Biochemist: The target is a DUF2255 family protein from Agrococcus, possibly just one domain of it. What does the site look like?

Structural biologist: It has a basic patch around Arg23, Arg29, Lys30, Arg57 and Arg58, aromatic residues including Trp35, Tyr49 and Trp102, and acidic ones such as Glu16 and Glu104. The structures are models, so every effect on binding is a prediction rather than a measurement.

Biochemist: The target sequence is: MTWQPDELAAVHGAKELEIITSRADGSLRKPVPIWHAAVDGELYVRSAYGPDSAWYRRTADAAFAHIKAGGVSADVTAEHLDEDDTVHDAIDAAMREKYGAWPESLATIVSPESRRVTLRLTPGI

The starting binder, a nanobody numbered sequentially along its chain, is: EVQLVESGGGLVQPGGSLRLSCAASGRGFEDYDVGWFRQAPGKGRELVASIDADDNETYYPDSVEGRFTISRDNAKRMVYLQMNSLRAEDTAVYYCAALNQRDPFRPLRYWGQGTQVTVSS

A model of the two together, with the target as the first chain:
Amino acid sequence: MTWQPDELAAVHGAKELEIITSRADGSLRKPVPIWHAAVDGELYVRSAYGPDSAWYRRTADAAFAHIKAGGVSADVTAEHLDEDDTVHDAIDAAMREKYGAWPESLATIVSPESRRVTLRLTPGI
Amino acid sequence: EVQLVESGGGLVQPGGSLRLSCAASGRGFEDYDVGWFRQAPGKGRELVASIDADDNETYYPDSVEGRFTISRDNAKRMVYLQMNSLRAEDTAVYYCAALNQRDPFRPLRYWGQGTQVTVSS
């Protein structure tokens, strides 16, 4: 599935995205606010705390999460983005445009290390 | 902001046990996930245990699962790491860290100063 353009625009326009992971018994964990950006019709997220972040480990392991942003709620599949993918430059640019008011946090999110903890989120069927 | 002080490190024989403590000060400690990390000489920091703020769910990598146990006491503002069945490869400086996952605009981790654990005959 791909994002509808209006839907993705609303998601991108939100300052933060709530990511919600499921426990083994199916119950939902508390939402975690994270940073996100849309690039060329795709939605990307990165872990500010690196690979040790619980939401990142859980989302990457399940390849699935629930999200809420900009009035949109969606079930998404999550795919790891290779750190050498050329789209990372565009993701960095989008993050700088969106989050320029928070330079310390921004520096973390656009660091080379953050490229290794980047997920592409795609709407489910 | 949160400040962290580790204690309880020392010299122990293989097969032995140690309990590390992490004392926290500062506002909002109960809102942070907490992790224990270790760093052996010449290596990077490695997560060895974590505990979620909201439901106390724990995580351990395979290298320590079954031997290490993390716990927290929000009333005393303490996090503990019980280390059992210690091996020479567990020798490292151990750090606790508090992670504020509820405020993405402050992504910095708060680290303690570290406590040395040495497993040797």
């Amino acid at each position: 599935m791909t994002w509808q353009p209006d839907e993705l625009a609303a998601v991108h326009g939100a300052k933060e995205l709530e990511i919600i992971t499921s426990r083994a018994d199916g119950s939902l964990r508390k939402p975690v606010p994270i940073w996100h950006a849309a690039v060329d019709g795709e939605l990307y997220v990165r872990s500010a705390y690196g690979p040790d972040s619980a939401w990142y480990r859980r989302t990457a392991d399940a390849a699935f999460a629930h999200i809420k942003a900009g009035g949109v709620s969606a079930d998404v599949t999550a795919e790891h983005l290779d750190e050498d993918d050329t789209v990372h430059d565009a993701i960095d640019a989008a993050m700088r445009e969106k989050y320029g008011a928070w330079p310390e946090s921004l520096a973390t999110i656009v660091s080379p290390e953050s490229r290794r903890v980047t997920l592409r989120l795609t709407p489910g069927i | 902001e949160v400040q962290l002080v580790e204690s309880g490190g020392g010299l122990v024989q293989p097969g032995g046990s140690l309990r590390l403590s992490c004392a926290a000060s500062g506002r909002g400690f109960e809102d942070y996930d907490v992790g224990w990390f270790r760093q052996a000489p010449g290596k990077g920091r490695e997560l060895v245990a974590s505990i979620d703020a909201d439901d106390n769910e724990t995580y351990y990598p395979d290298s320590v699962e079954g031997r290490f146990t993390i716990s927290r006491d929000n009333a005393k503002r303490m996090v503990y790491l019980q280390m059992n069945s210690l091996r020479a490869e567990d020798t490292a400086v151990y750090y606790c860290a508090a992670l504020n996952q509820r405020d993405p605009f402050r992504p910095l981790r708060y680290w303690g100063q570290g406590t040395q654990v040495t497993v040797s005959s």

Where does the binder's Asp52→Tyr variant stand relative to the running best, for now the starting design?

Structural biologist: Behind it in predicted binding. Binder Asp52, in CDR2, forms a salt bridge with target Arg58. Tyrosine instead rests against target Ala54 and Arg58 and hydrogen-bonds to Arg57. Binder Asp54 and Asp55 pick up salt bridges to Arg58, but apparently cannot make up for losing a small acid here.

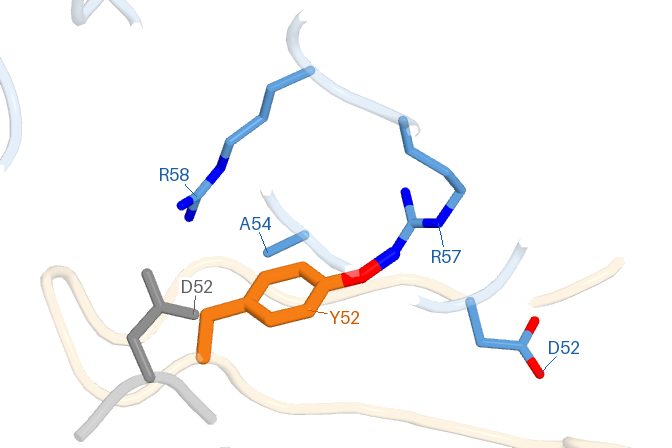
Asp52→Tyr, with the old side chain gray, the new one orange, and target Asp52, Ala54, Arg57 and Arg58 blue. The close-ups each come from a single predicted structure, whose polar contacts are dashed; the text goes by what most predictions agree on, which may be fewer bonds.

Biochemist: What's the verdict on Asp52→Trp?

Structural biologist: Strongly unfavourable, with much weaker predicted binding. The model cannot place this binder reliably, so there are no new contacts to interpret. Removing the charge that pairs with target Arg58 while adding so much bulk is a plausible cause.

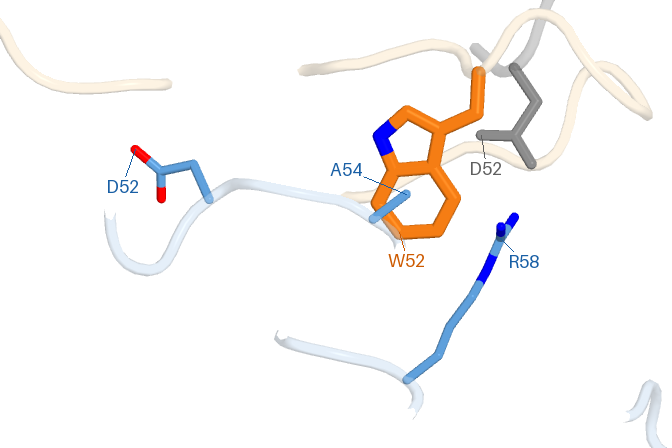
Asp52→Trp, shown with target Asp52, Ala54 and Arg58.

Biochemist: Can Pro104→Val, in CDR3, be regarded as beneficial for engaging the target?

Structural biologist: No, it is predicted to be inconsequential, so proline stays. Both side chains lie against target Pro33, Ile34 and Trp35, which suggests that either compact, nonpolar residue can fill this spot.

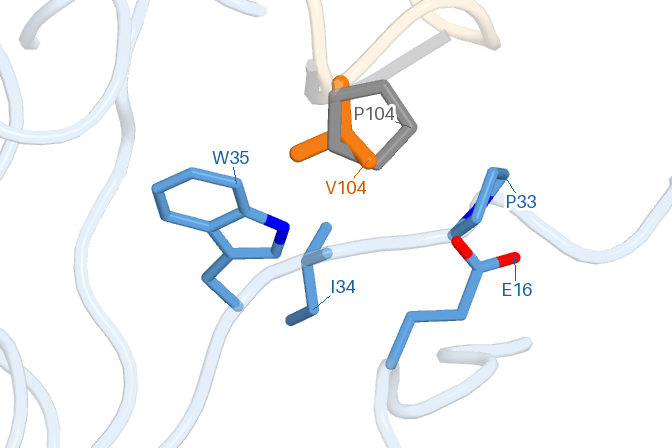
Pro104→Val, shown with target Pro33, Ile34 and Trp35.

Biochemist: Where does Leu108→Arg stand against the running best?

Structural biologist: Ahead in predicted binding, and it becomes the running best. This CDR3 leucine only grazes target Tyr49. Arginine forms a salt bridge with target Glu104, and its backbone hydrogen-bonds to Tyr49. A positive charge near that acid probably suits the position better than an underused hydrophobic group.

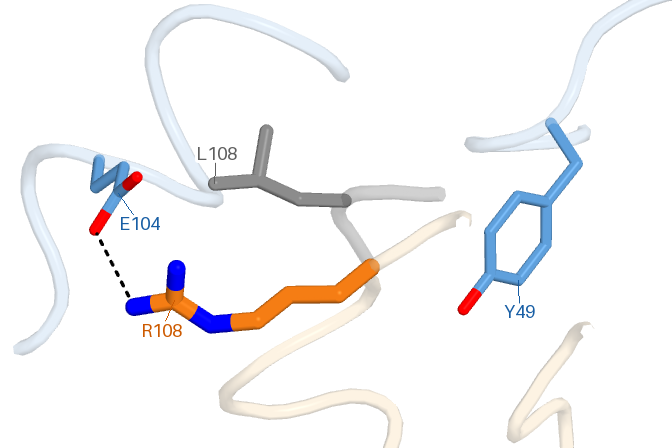
Leu108→Arg, shown with target Tyr49 and Glu104.

Biochemist: What's the verdict on Phe105→Tyr?

Structural biologist: Favourable: predicted binding improves, and the change is kept. The CDR3 phenylalanine nestles among target Lys15, Trp35 and Trp102. Tyrosine preserves that packing and adds contact and a hydrogen bond with target Glu16, though a backbone bond to target Ser105 goes. The hydroxyl seems to find a polar partner while the ring stays seated.

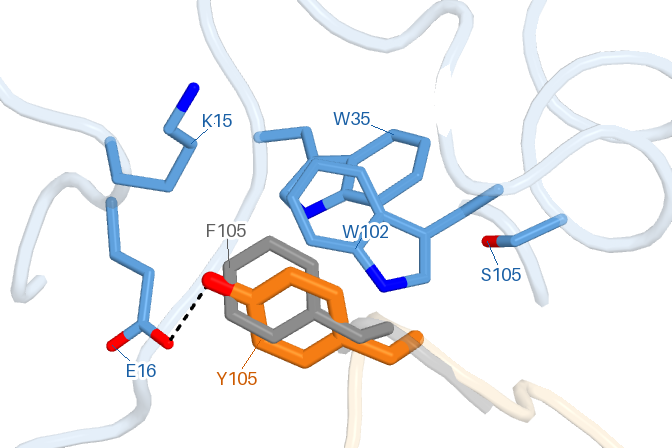
Phe105→Tyr, shown with target Lys15, Glu16, Trp35, Trp102 and Ser105.

Biochemist: Can Arg109→Tyr be regarded as beneficial?

Structural biologist: Yes, the prediction says so, and it joins Arg108 and Tyr105 in the running best. At this CDR3 position, both residues lean on target Tyr49 and hydrogen-bond to its backbone. Elsewhere, binder Ser50 gains a hydrogen bond to target Arg57. A broad ring may fit Tyr49 better than a flexible chain, but the local contacts don't settle that.

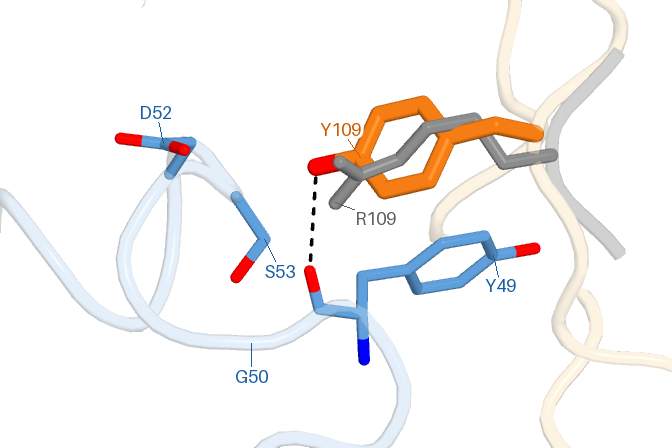
Arg109→Tyr, shown with target Tyr49, Gly50, Asp52 and Ser53.

Biochemist: Where does Tyr109→His stand?

Structural biologist: Behind the running best, as modelled. Histidine still touches target Tyr49 but loses the hydrogen bond to its backbone, perhaps because it is shorter. Binder Leu99 also leaves Tyr49, and binder Ser50 lets go of target Arg57. New contacts from binder Gln101 and Arg106 don't appear to compensate.

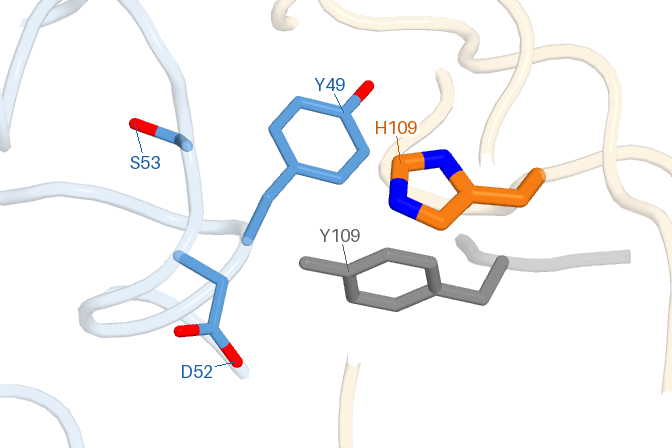
Tyr109→His, shown with target Tyr49, Asp52 and Ser53.

Biochemist: And the verdict on Arg108→Lys?

Structural biologist: Neutral. Predicted binding is about the same, and arginine stays. Lysine merely brushes target Tyr49 and makes no salt bridge with target Glu104. That particular bridge therefore looks dispensable, and simply having a positive charge nearby may be what counts.

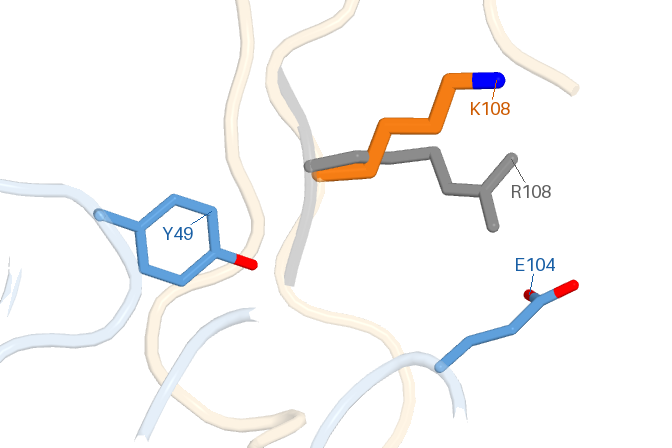
Arg108→Lys, shown with target Tyr49 and Glu104.

Biochemist: Can Tyr105→Ser be regarded as beneficial?

Structural biologist: No, it is predicted to be severely detrimental. The binder's serine keeps contact with target Trp102 and makes a backbone hydrogen bond to the target's own Ser105. It gives up tyrosine's contacts with target Lys15, Glu16 and Trp35, including the Glu16 hydrogen bond. A hydroxyl seems of little use without the ring that fills the space and positions it.

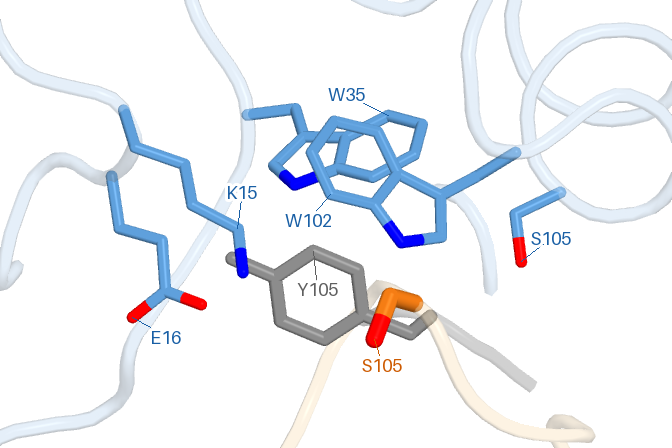
Tyr105→Ser, shown with target Lys15, Glu16, Trp35, Trp102 and Ser105.

Biochemist: Where does Pro107→Asp stand relative to the running best?

Structural biologist: Far behind in predicted binding. This CDR3 proline sits against target Ala48, Tyr49 and Ser105. Aspartate retains Ser105 and hydrogen-bonds to target Thr108, but loses Ala48 and Tyr49. A charged group is probably a poor substitute against those surfaces, and the loop may miss proline's rigidity.

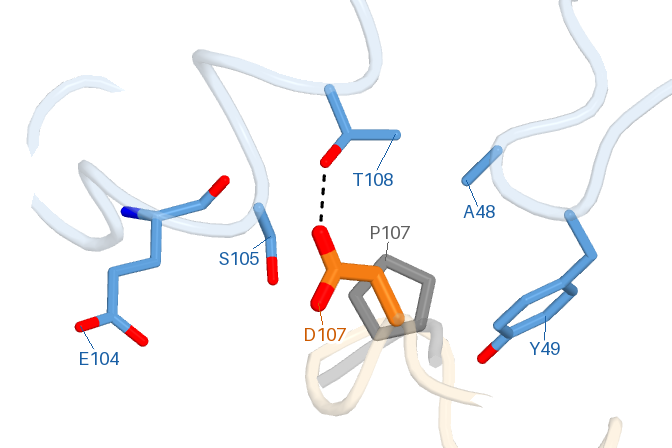
Pro107→Asp, shown with target Ala48, Tyr49, Glu104, Ser105 and Thr108.

Biochemist: What's the verdict on Tyr109→Leu?

Structural biologist: Unfavourable, with weaker predicted binding. Leucine hardly reaches target Tyr49, and the hydrogen bond to that residue's backbone is gone. Taken with arginine and histidine, this suggests the position does best with both a broad ring and a polar group that reaches the backbone.

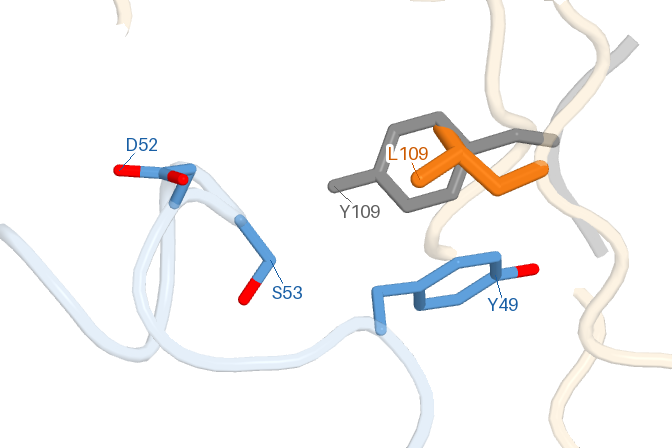
Tyr109→Leu, shown with target Tyr49, Asp52 and Ser53.

Biochemist: Can Glu57→Tyr, in CDR2, be regarded as beneficial?

Structural biologist: No, it is highly detrimental in the prediction. The glutamate forms salt bridges with target Arg29 and Arg58, whereas tyrosine only lies against Arg58. Binder Asp55 takes up Arg29, and binder Arg108 loses its bridge to target Glu104. The likeliest lesson is that these arginines need an acid between them.

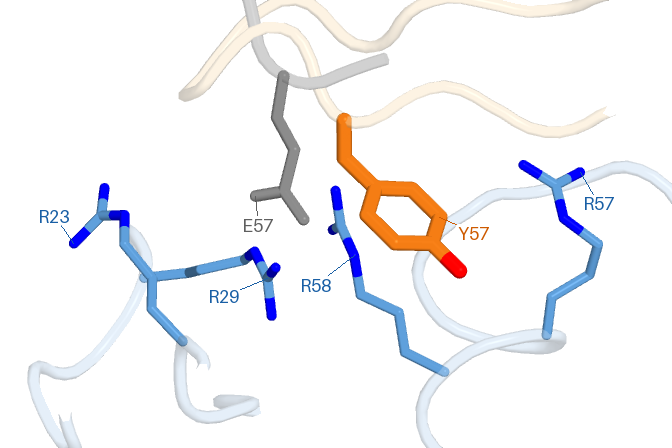
Glu57→Tyr, shown with target Arg23, Arg29, Arg57 and Arg58.

Biochemist: Where does Tyr59→Leu stand?

Structural biologist: Far behind the running best in predicted binding. At this CDR2 position both side chains contact target Arg57, so the contacts don't explain the drop. An aromatic face can attract arginine's positive charge in a way leucine cannot, but that is conjecture here.

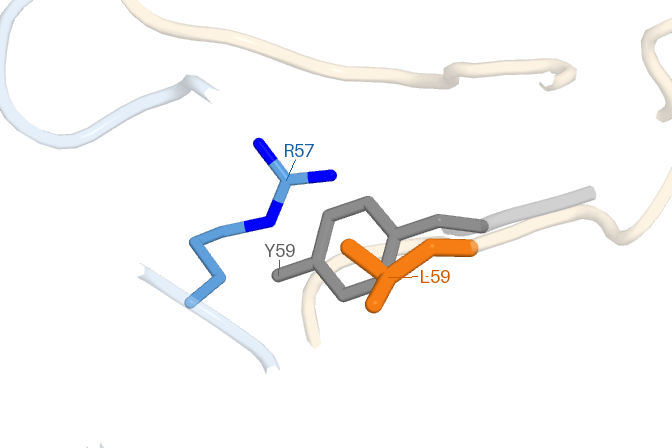
Tyr59→Leu, shown with target Arg57.

Biochemist: What's the verdict on Gln101→Trp?

Structural biologist: Unfavourable: predicted binding weakens. This CDR3 glutamine touches target Val32 and hydrogen-bonds to the backbone of target Trp55. Tryptophan trades both for contact with target Tyr49, Asp52, Ser53 and Ala54, while binder Phe37, Ser50 and Leu99 lose contacts. The bulky ring may unsettle its surroundings more than it contributes.

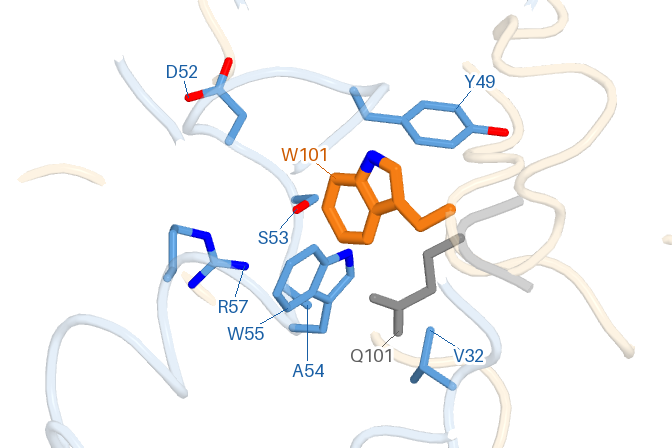
Gln101→Trp, shown with target Val32, Tyr49, Asp52, Ser53, Ala54 and Trp55.

Biochemist: Can Asp55→Tyr be regarded as beneficial?

Structural biologist: No, it is inconsequential for predicted binding and isn't kept. The CDR2 aspartate forms a salt bridge with target Arg23. Tyrosine instead lies along target Arg23 and Arg29 and hydrogen-bonds to the backbone of Lys30, apparently an even exchange.

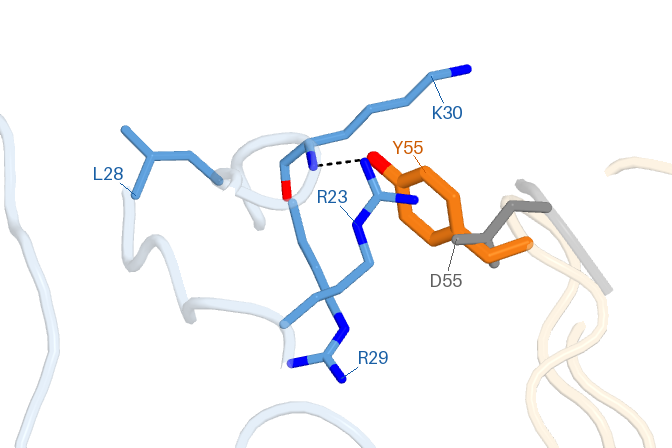
Asp55→Tyr, shown with target Arg23, Arg29 and Lys30.

Biochemist: Where does Asp55→Glu stand?

Structural biologist: Level with the running best, as computed, so aspartate stays. Glutamate makes the same salt bridge with target Arg23. The position seems tolerant of extra length as well as a loss of charge.

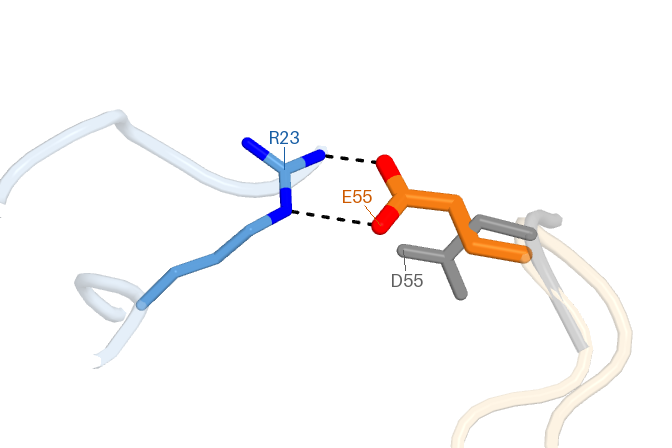
Asp55→Glu, shown with target Arg23.

Biochemist: What's the verdict on Asn100→Val?

Structural biologist: Very unfavourable, with far weaker predicted binding. The backbone of this CDR3 asparagine hydrogen-bonds to target Tyr49, while valine makes only glancing contact. Binder Gln101 also loses target Val32 and Trp55, and binder Ser50 loses target Arg57. Since valine has the same backbone atoms, its branched side chain may be changing the loop's shape.

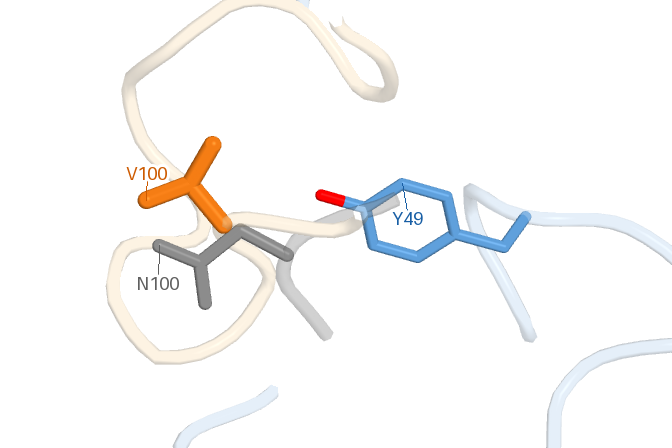
Asn100→Val, shown with target Tyr49.

Biochemist: Can Arg102→Tyr be regarded as beneficial?

Structural biologist: No, it makes little predicted difference and isn't kept. This CDR3 arginine contacts target Lys30 and Pro33 and hydrogen-bonds to the backbone of Pro31, despite sharing Lys30's positive charge. Tyrosine removes that repulsion and touches Lys30, Val32 and Pro33, but loses the hydrogen bond. Binder Asp54 gains a salt bridge to target Arg23 while binder Arg108 loses its own, so gains and losses may cancel.

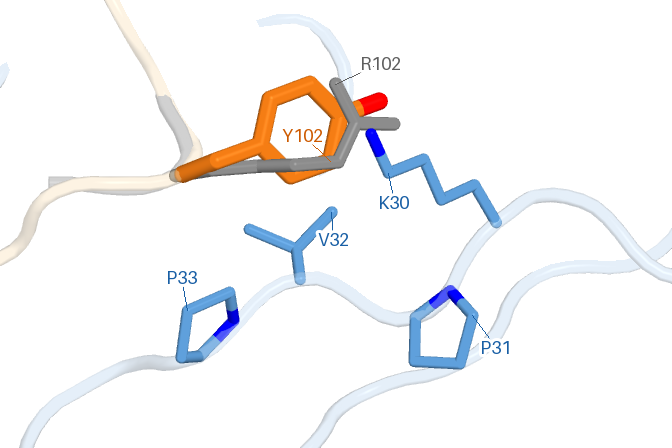
Arg102→Tyr, shown with target Lys30, Pro31, Val32 and Pro33.

Biochemist: Which design comes out best overall?

Structural biologist: The one carrying Leu108→Arg, Phe105→Tyr and Arg109→Tyr. It is predicted to bind far better than the starting design, with a confidently modelled interface. Its sequence is: EVQLVESGGGLVQPGGSLRLSCAASGRGFEDYDVGWFRQAPGKGRELVASIDADDNETYYPDSVEGRFTISRDNAKRMVYLQMNSLRAEDTAVYYCAALNQRDPYRPRYYWGQGTQVTVSS

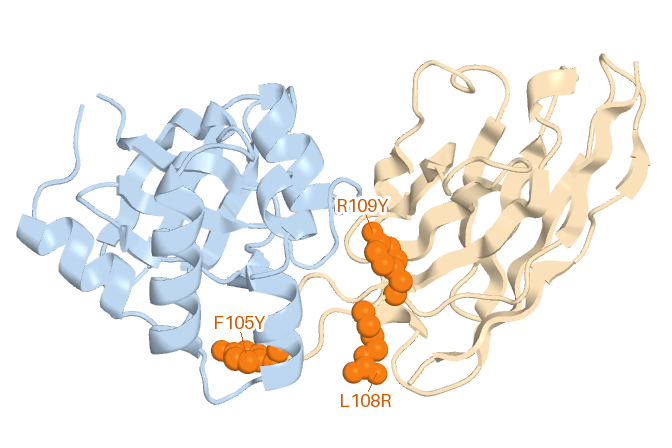
The whole final complex, with the target pale blue, the binder pale orange and the side chains that differ from the start as orange spheres.

Biochemist: So what does this target want from a binder?

Structural biologist: In CDR2, the predictions favor acids at binder positions 52 and 57, facing target Arg58 and Arg29, and tyrosine at 59 against target Arg57. In CDR3, they favor tyrosine at 105, between the target's tryptophans and reaching Glu16, tyrosine at 109 against target Tyr49, and a positive side chain at 108 near target Glu104. They also favor keeping binder Asn100, Gln101 and Pro107, while binder positions 55, 102 and 104 tolerate the alternatives tried.

The changes they argue against are aromatic rings in place of the acids at 52 and 57, smaller side chains at 59, 105 and 109, valine at 100, tryptophan at 101 and aspartate at 107.